Q: The target is a DUF2384 domain-containing protein from Dokdonella, perhaps shown as a single domain. The binder is a nanobody of 113 residues. Both chains are numbered sequentially from their first residue.
Target sequence: MSSVPHIAEVLALPDIHTDGDLVEAIAEGLPSATVRRLEGYGFAAAEIFSVVGPERTLRRRIGEKSPLTSREADGLVRMARIAALADDVFGDREKALRWLRKPKQHLLPGHRDTRPIDLVATEHGARLVENRLRQIQYGVFA
Starting binder sequence: QVQLQESGGGLVQAGGSLRLSCAASGNISSLGRMGWYRQAPGKEREFVAAIFRSGRVNYADSVKGRFTISRDNAKNTVYLQMNSLKPEDTAVYYCASYGYDYWGQGTQVTVSS

Predicted starting complex, target first:
Amino acid sequence: MSSVPHIAEVLALPDIHTDGDLVEAIAEGLPSATVRRLEGYGFAAAEIFSVVGPERTLRRRIGEKSPLTSREADGLVRMARIAALADDVFGDREKALRWLRKPKQHLLPGHRDTRPIDLVATEHGARLVENRLRQIQYGVFA
Amino acid sequence: QVQLQESGGGLVQAGGSLRLSCAASGNISSLGRMGWYRQAPGKEREFVAAIFRSGRVNYADSVKGRFTISRDNAKNTVYLQMNSLKPEDTAVYYCASYGYDYWGQGTQVTVSS
Repeated sequence: MSSVPHIAEVLALPDIHTDGDLVEAIAEGLPSATVRRLEGYGFAAAEIFSVVGPERTLRRRIGEKSPLTSREADGLVRMARIAALADDVFGDREKALRWLRKPKQHLLPGHRDTRPIDLVATEHGARLVENRLRQIQYGVFA
Repeated sequence: QVQLQESGGGLVQAGGSLRLSCAASGNISSLGRMGWYRQAPGKEREFVAAIFRSGRVNYADSVKGRFTISRDNAKNTVYLQMNSLKPEDTAVYYCASYGYDYWGQGTQVTVSS
């Protein structure tokens, strides 16, 4: 199953069904108000700003009703993708958020304590988080 | 700054057709994907159809095969062709721009049995 339906659910984007839709929507600009969906999921404002963009910029875009830039939209979608996967793995929103916030040993090679949420700020960091979540999922389902 | 104006709503018997138009007062080609939502009395607003700048389209399952969305960027207009109408299609239909969060005032569609 594609992850896009779960991402669209987190972001409340019912018009987005496929990877192609998502790619085009990011390129066209996602509504800046979509950032509030991450708050509704349960992310703290500071977590959102570190991934998506500075508070002042995002507040200005929301007030102007102007869309997110491609870089901001990529961060937003990345955060939603991680949220959707964590929800699927743990089956509990609060457990998913706790897992993302609790430091892990060896999540970042050569580092002793790294919070998954801090890695989501970059695509490569998010890939490490996704890999760990999938390892947990395979252990639960395999 | 962009204003969206719907038209084409009305009363129609079940099985009939209507064509909704959404005219924009500004440059619609810069707005990205456009679409239609609807809201029936006592219900929440629901997605109906969307069209991207590229021409890609998506539909709610409840209207697939019956409704067709299109856009004419030169005329700054989005259309919703509604065929095989059912009483459950009765609602106020709203035109929207998803990137810029602009909404029209709505046009009433009533399908009598």

Q: Where does the binder sit?

A: On a patch of the target where a loop (Pro14 to Thr18) meets helices carrying Asp21, Glu24, Ala25 and Glu28, with Pro31, Lys65 and Pro67 in nearby loops. The patch is rich in acids but also offers proline and alanine surface. The binder reaches it with all three CDRs and framework residue Phe47. Both the poses and the verdicts on binding here are computed predictions; no experiment stands behind them. The parent is the best design so far, at first the starting one.

Q: Take the first trial, at CDR2 residue Ala50, which packs against the target's Asp15. Is A50K something I'd regret ordering, binding-wise?

A: Probably; binding is predicted to get worse. Lys50 does form a salt bridge and a hydrogen bond with the target's Asp15, but the pose shifts, and the binder's Phe47 loses its packing on the target's Pro14 and Asp15. The longer side chain may cost more in fit than its charge returns. The parent stays.

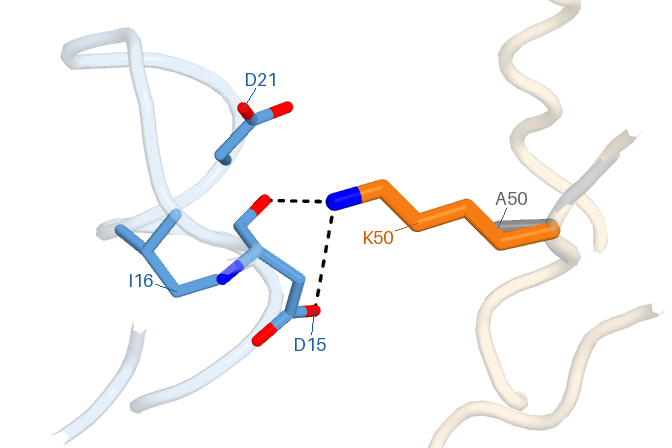
The A50K substitution, with the old side chain in gray, the new one in orange and the target's Asp15, Ile16 and Asp21 in blue. In every panel, a dashed line is a polar contact in that particular model; the description keeps to bonds found in a majority of the models.

Q: Next is CDR2 residue Phe52, which packs against the target's Ile16, Asp21, Glu24 and Ala25. Does F52Y weaken the interaction between the binder and the target?

A: Yes, by a large margin in the prediction. The model finds no binding pose it can trust, so there are no new contacts to read. The only change is an added hydroxyl, which this spot perhaps accommodates poorly. The parent is kept.

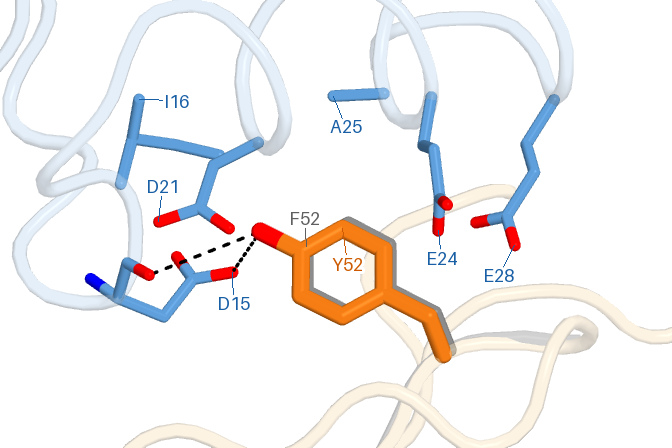
The F52Y substitution near the target's Asp15, Ile16, Asp21, Glu24, Ala25 and Glu28.

Q: Is binding to the target diminished in the F52G variant?

A: Yes, greatly diminished, according to the prediction. Glycine has no side chain to replace the ring's packing on the target's Ile16 and Ala25, which probably explains why no dependable pose emerges. The parent is unchanged.

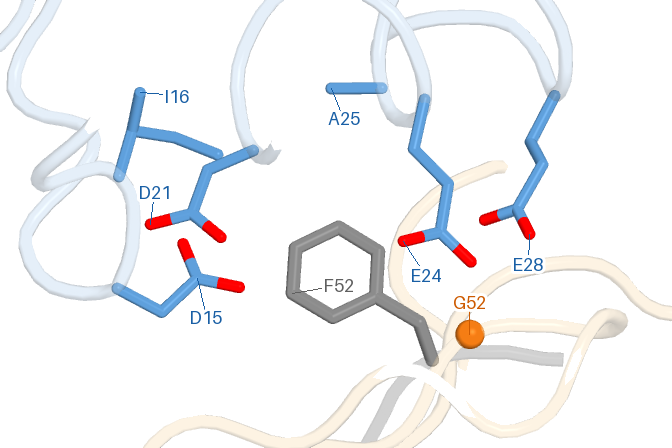
The F52G substitution near the target's Asp15, Ile16, Asp21, Glu24, Ala25 and Glu28.

Q: Now CDR1. Arg33 makes a salt bridge with the target's Asp15 and packs on it, while its backbone hydrogen-bonds to the target's Glu28. Is binding preserved, improved, or reduced following R33N?

A: Reduced, and heavily, in the prediction. Asparagine is shorter and uncharged, so it cannot form the salt bridge with the target's Asp15, a likely reason that the predicted complex loses definition. Arg33 remains in the parent.

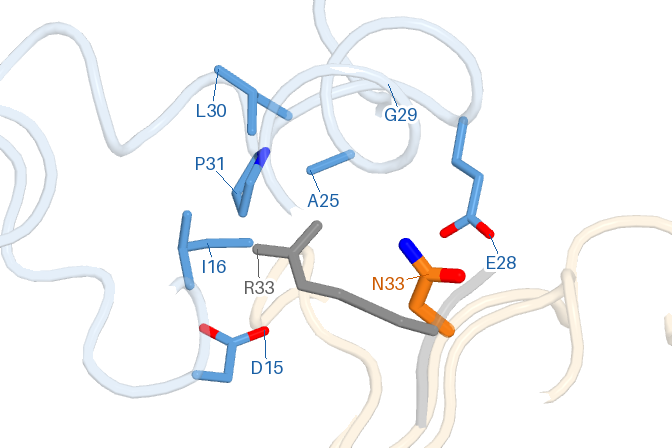
The R33N substitution near the target's Asp15, Ile16, Ala25, Glu28, Gly29, Leu30 and Pro31.

Q: What's the likely effect of R33T?

A: Likely a large loss in predicted binding. Threonine is also small and neutral, leaving the target's Asp15 without its charged partner, and again no reliable pose appears. The parent carries on as it was.

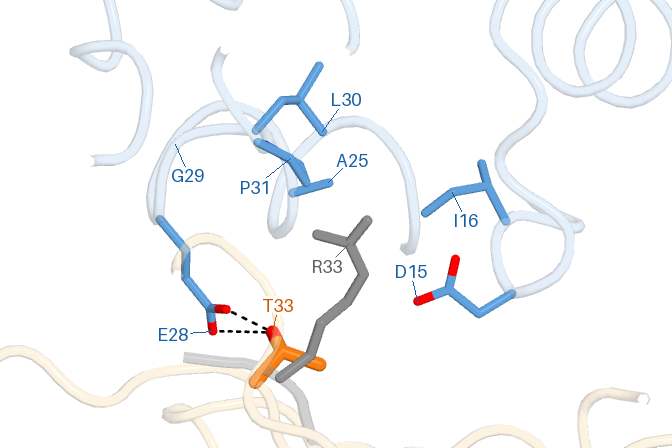
The R33T substitution near the target's Asp15, Ile16, Ala25, Glu28, Gly29, Leu30 and Pro31.

Q: Back at Phe52, I would like to ask whether F52I is bad news for the binding of the binder.

A: Yes, it's very bad news in the prediction, which settles on no credible pose. Isoleucine is greasy but smaller than phenylalanine and not aromatic, so hydrophobicity alone does not seem to be enough here. The substitution is not carried forward.

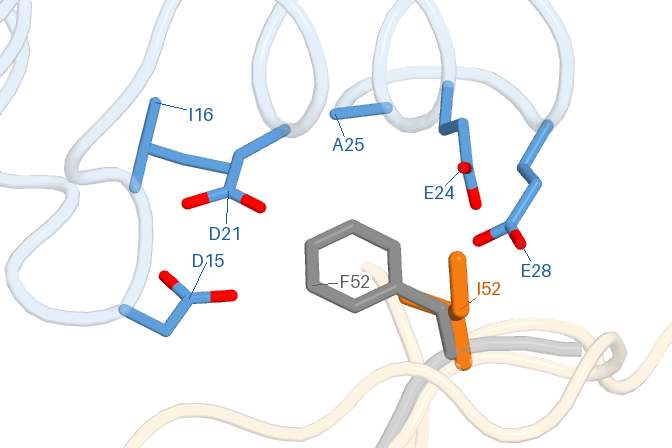
The F52I substitution near the target's Asp15, Ile16, Asp21, Glu24, Ala25 and Glu28.

Q: Is F52W, which keeps an aromatic side chain, something I'd regret ordering, binding-wise?

A: Probably; predicted binding gets much worse, and the pose is again unreliable. Tryptophan is aromatic but bulkier, which suggests that size matters at this position as well as aromaticity. Phe52 stays in the parent.

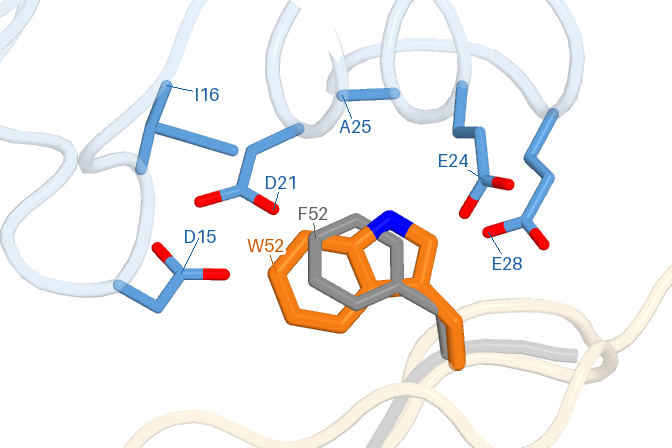
The F52W substitution near the target's Asp15, Ile16, Asp21, Glu24, Ala25 and Glu28.

Q: CDR2 residue Arg56 forms salt bridges with the target's Asp21 and Glu24, hydrogen-bonds to its Thr18 and packs on its Gly20 and Glu24. Does R56Q weaken the interaction between the binder and the target?

A: No, the interaction is predicted to be essentially unaffected. That is surprising, since neutral Gln56 keeps only a slight touch on the target's Asp21, and the binder's Arg53 loses its contacts with the target's Glu28. A new salt bridge from the binder's Arg33 to Glu28 may compensate, but the contacts don't settle it. With no gain, the parent keeps Arg56.

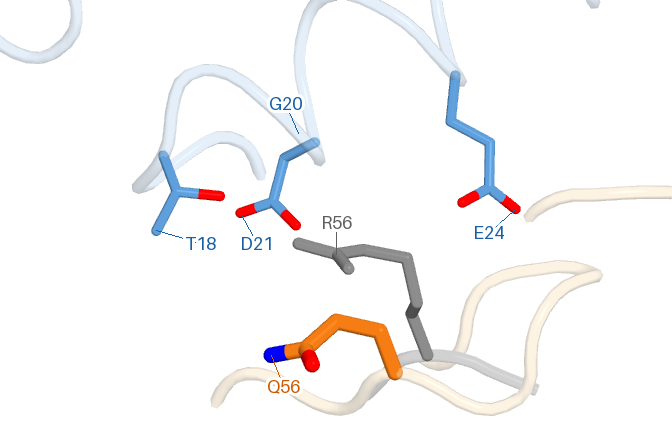
The R56Q substitution near the target's Thr18, Gly20, Asp21 and Glu24.

Q: Is binding to the target diminished in the R33Q variant?

A: Yes, severely, in the prediction. Glutamine is longer than asparagine or threonine but still has no charge to pair with the target's Asp15, and no convincing pose is found. Extra length without charge does not appear to rescue this position. The parent stands.

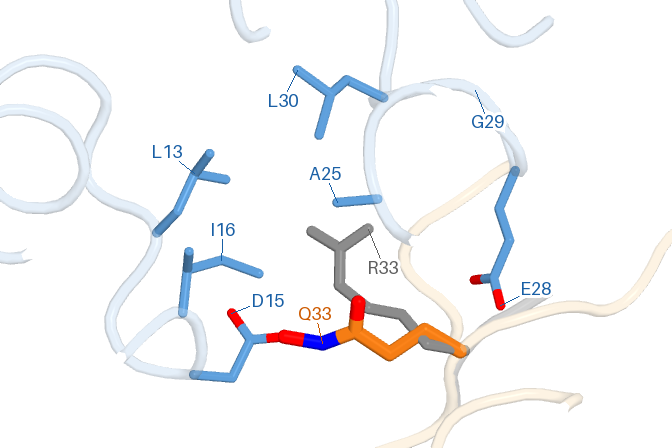
The R33Q substitution near the target's Leu13, Asp15, Ile16, Ala25, Glu28, Gly29 and Leu30.

Q: Is binding preserved, improved, or reduced following F52E?

A: Reduced, by a large predicted margin, with no trustworthy pose. Glutamate would put a negative charge where the ring packs beside the target's Asp21 and Glu24, so repulsion is a likely contributor. The parent is unaltered.

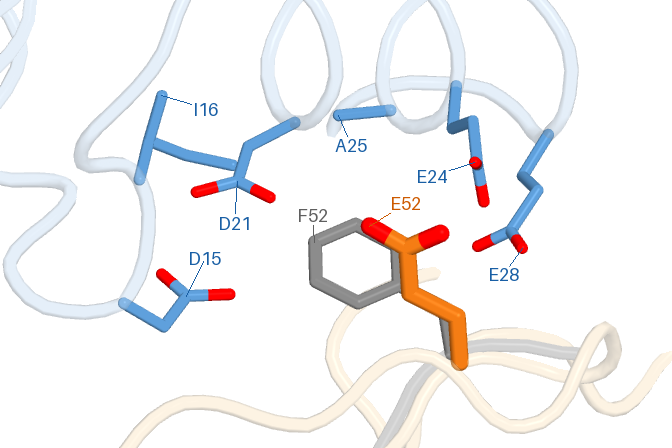
The F52E substitution near the target's Asp15, Ile16, Asp21, Glu24, Ala25 and Glu28.

Q: What's the likely effect of R56K?

A: Likely a gain in binding, by the prediction. Lys56 keeps the salt bridge with the target's Asp21 but gives up those to Glu24 and Thr18, while the binder's Arg53 gains a salt bridge with the target's Glu28. Lysine preserves the positive charge, which suits this acidic patch, though the contacts don't fully explain why it does better than arginine. R56K is carried forward into the new parent.

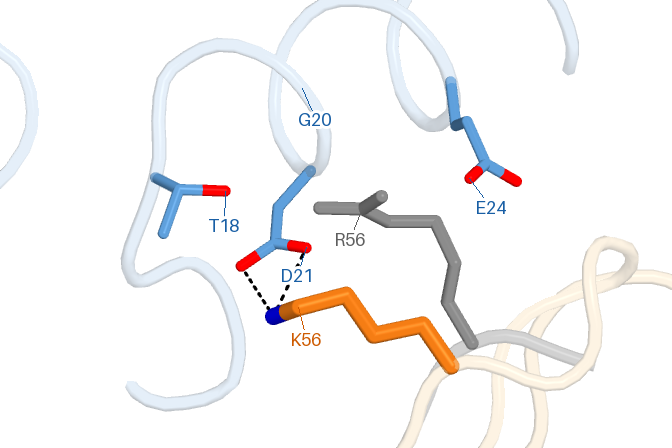
The R56K substitution near the target's Thr18, Gly20, Asp21 and Glu24.

Q: With Lys56 now in the parent, I would like to ask whether R33N is bad news for the binding of the binder.

A: Yes, it's very bad news in the prediction, as it was with Arg56 present. Arg33 still bridges to the target's Asp15 in this parent; neutral Asn33 cannot, and the pose is once more undefined. The parent keeps Arg33 and Lys56.

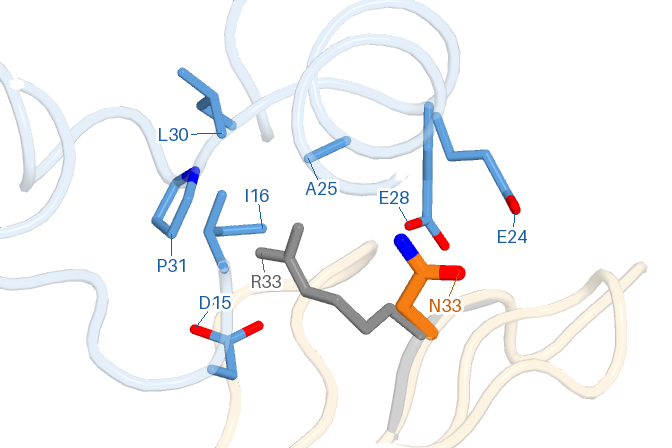
The R33N substitution in the R56K parent, near the target's Asp15, Ile16, Glu24, Ala25, Glu28, Leu30 and Pro31.

Q: CDR2 residue Asn58 hydrogen-bonds to the target's Asp21 and to the backbone of its Asp15, and packs on its His17. Is N58H something I'd regret ordering, binding-wise?

A: Probably; binding is predicted to get worse. His58 still reaches the target's Asp21 and His17 but loses the hydrogen bond to the backbone of Asp15, a plausible cause. The binder's Arg53 also swaps its salt bridge with the target's Glu28 for packing alone. The parent retains Asn58.

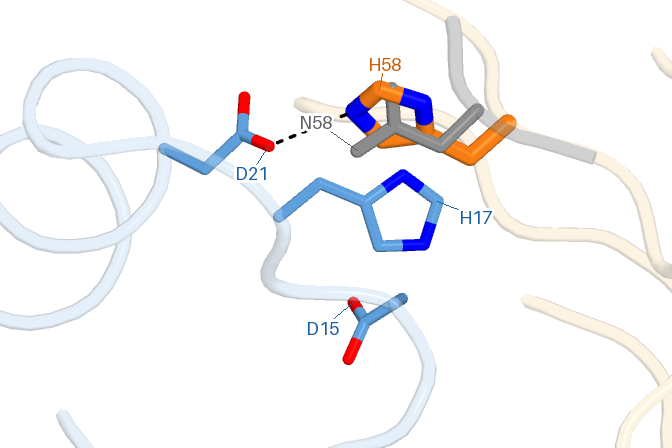
The N58H substitution near the target's Asp15, His17 and Asp21.

Q: In CDR3, Gly99 sits beside the target's Pro31 with hardly any contact. Does G99Q weaken the interaction between the binder and the target?

A: No, the interaction is predicted to tighten. Gln99 hydrogen-bonds to the backbone of the target's Glu28 and packs on its Glu28 and Pro67. A polar side chain with some length probably helps by filling a place where glycine offered almost nothing. The binder's Arg53 does lose its salt bridge with Glu28. G99Q joins R56K in the new parent.

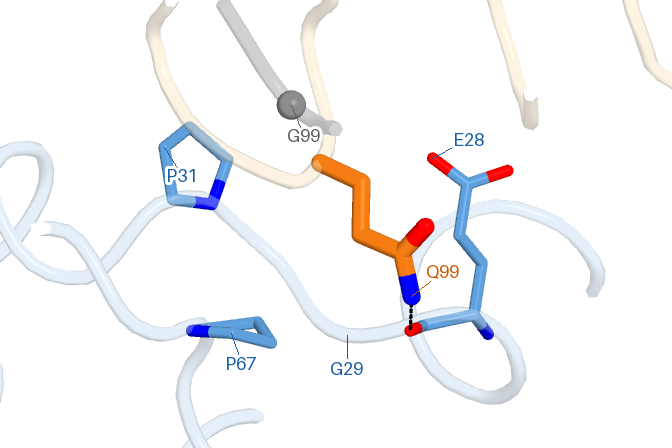
The G99Q substitution near the target's Glu28, Gly29, Pro31 and Pro67.

Q: In this parent, Arg33 bridges to both Asp15 and Glu28 of the target and packs on its Ala25. Is binding diminished in the R33K variant?

A: Yes, greatly diminished in the prediction. Lys33 keeps the salt bridge with the target's Asp15 and the backbone hydrogen bond to Glu28, but loses the salt bridge with Glu28 and the packing on Ala25. Positive charge alone therefore seems insufficient at this position. The parent keeps Arg33.

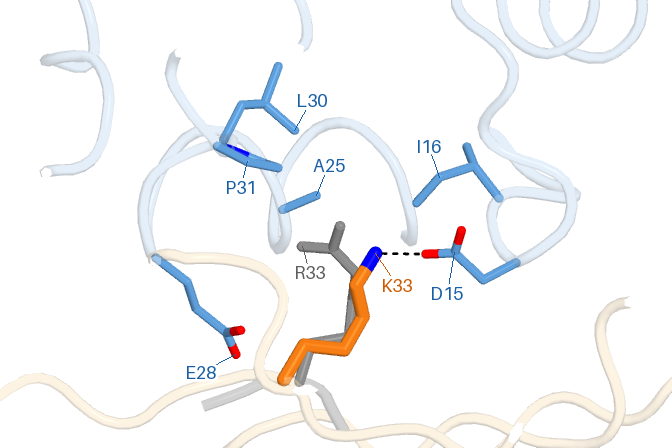
The R33K substitution near the target's Asp15, Ile16, Ala25, Glu28, Leu30 and Pro31.

Q: CDR3 residue Tyr98 packs on the target's Asp15. Is binding preserved, improved, or reduced following Y98I?

A: Improved, in the prediction. Ile98 still packs on the target's Asp15, while the binder's Tyr37 loses its packing on the target's Pro14. Nothing in these contacts accounts for the gain; a smaller, greasier side chain may simply fit better. Y98I is carried forward.

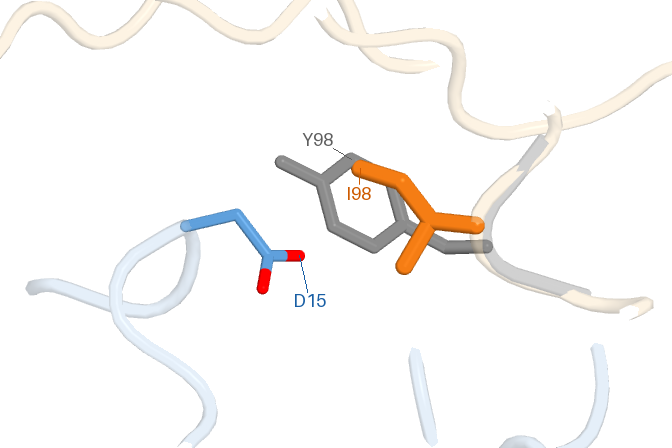
The Y98I substitution near the target's Asp15.

Q: Which design comes out on top?

A: The parent carrying R56K + G99Q + Y98I, predicted to bind far better than the starting design.
Final binder sequence: QVQLQESGGGLVQAGGSLRLSCAASGNISSLGRMGWYRQAPGKEREFVAAIFRSGKVNYADSVKGRFTISRDNAKNTVYLQMNSLKPEDTAVYYCASIQYDYWGQGTQVTVSS

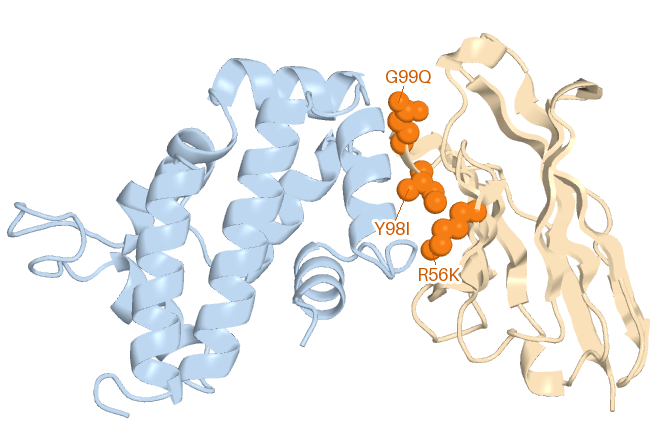
The whole final complex, with the target in pale blue, the binder in pale orange and the side chains that differ from the start as orange spheres.

Q: What does this target want from a binder?

A: The predictions favor arginine at 33, facing the target's Asp15 and Glu28: asparagine, threonine, glutamine and even lysine all cost a great deal. They favor phenylalanine at 52, against the target's Ile16, Asp21 and Glu24; smaller, larger, more polar and acidic replacements all fail there. At 58, asparagine does better than histidine, and at 50 small alanine does better than lysine, so adding charge near an acid is no guarantee.

Position 56 is more forgiving: lysine is favored, while glutamine matches arginine. In CDR3, the predictions favor glutamine over glycine at 99, and isoleucine over tyrosine at 98, for reasons that remain unclear. Phe47, Tyr100 and Tyr102 also pack on the target in the final model, but no trial tests them. What to avoid is disturbing Arg33 or Phe52, or crowding Ala50.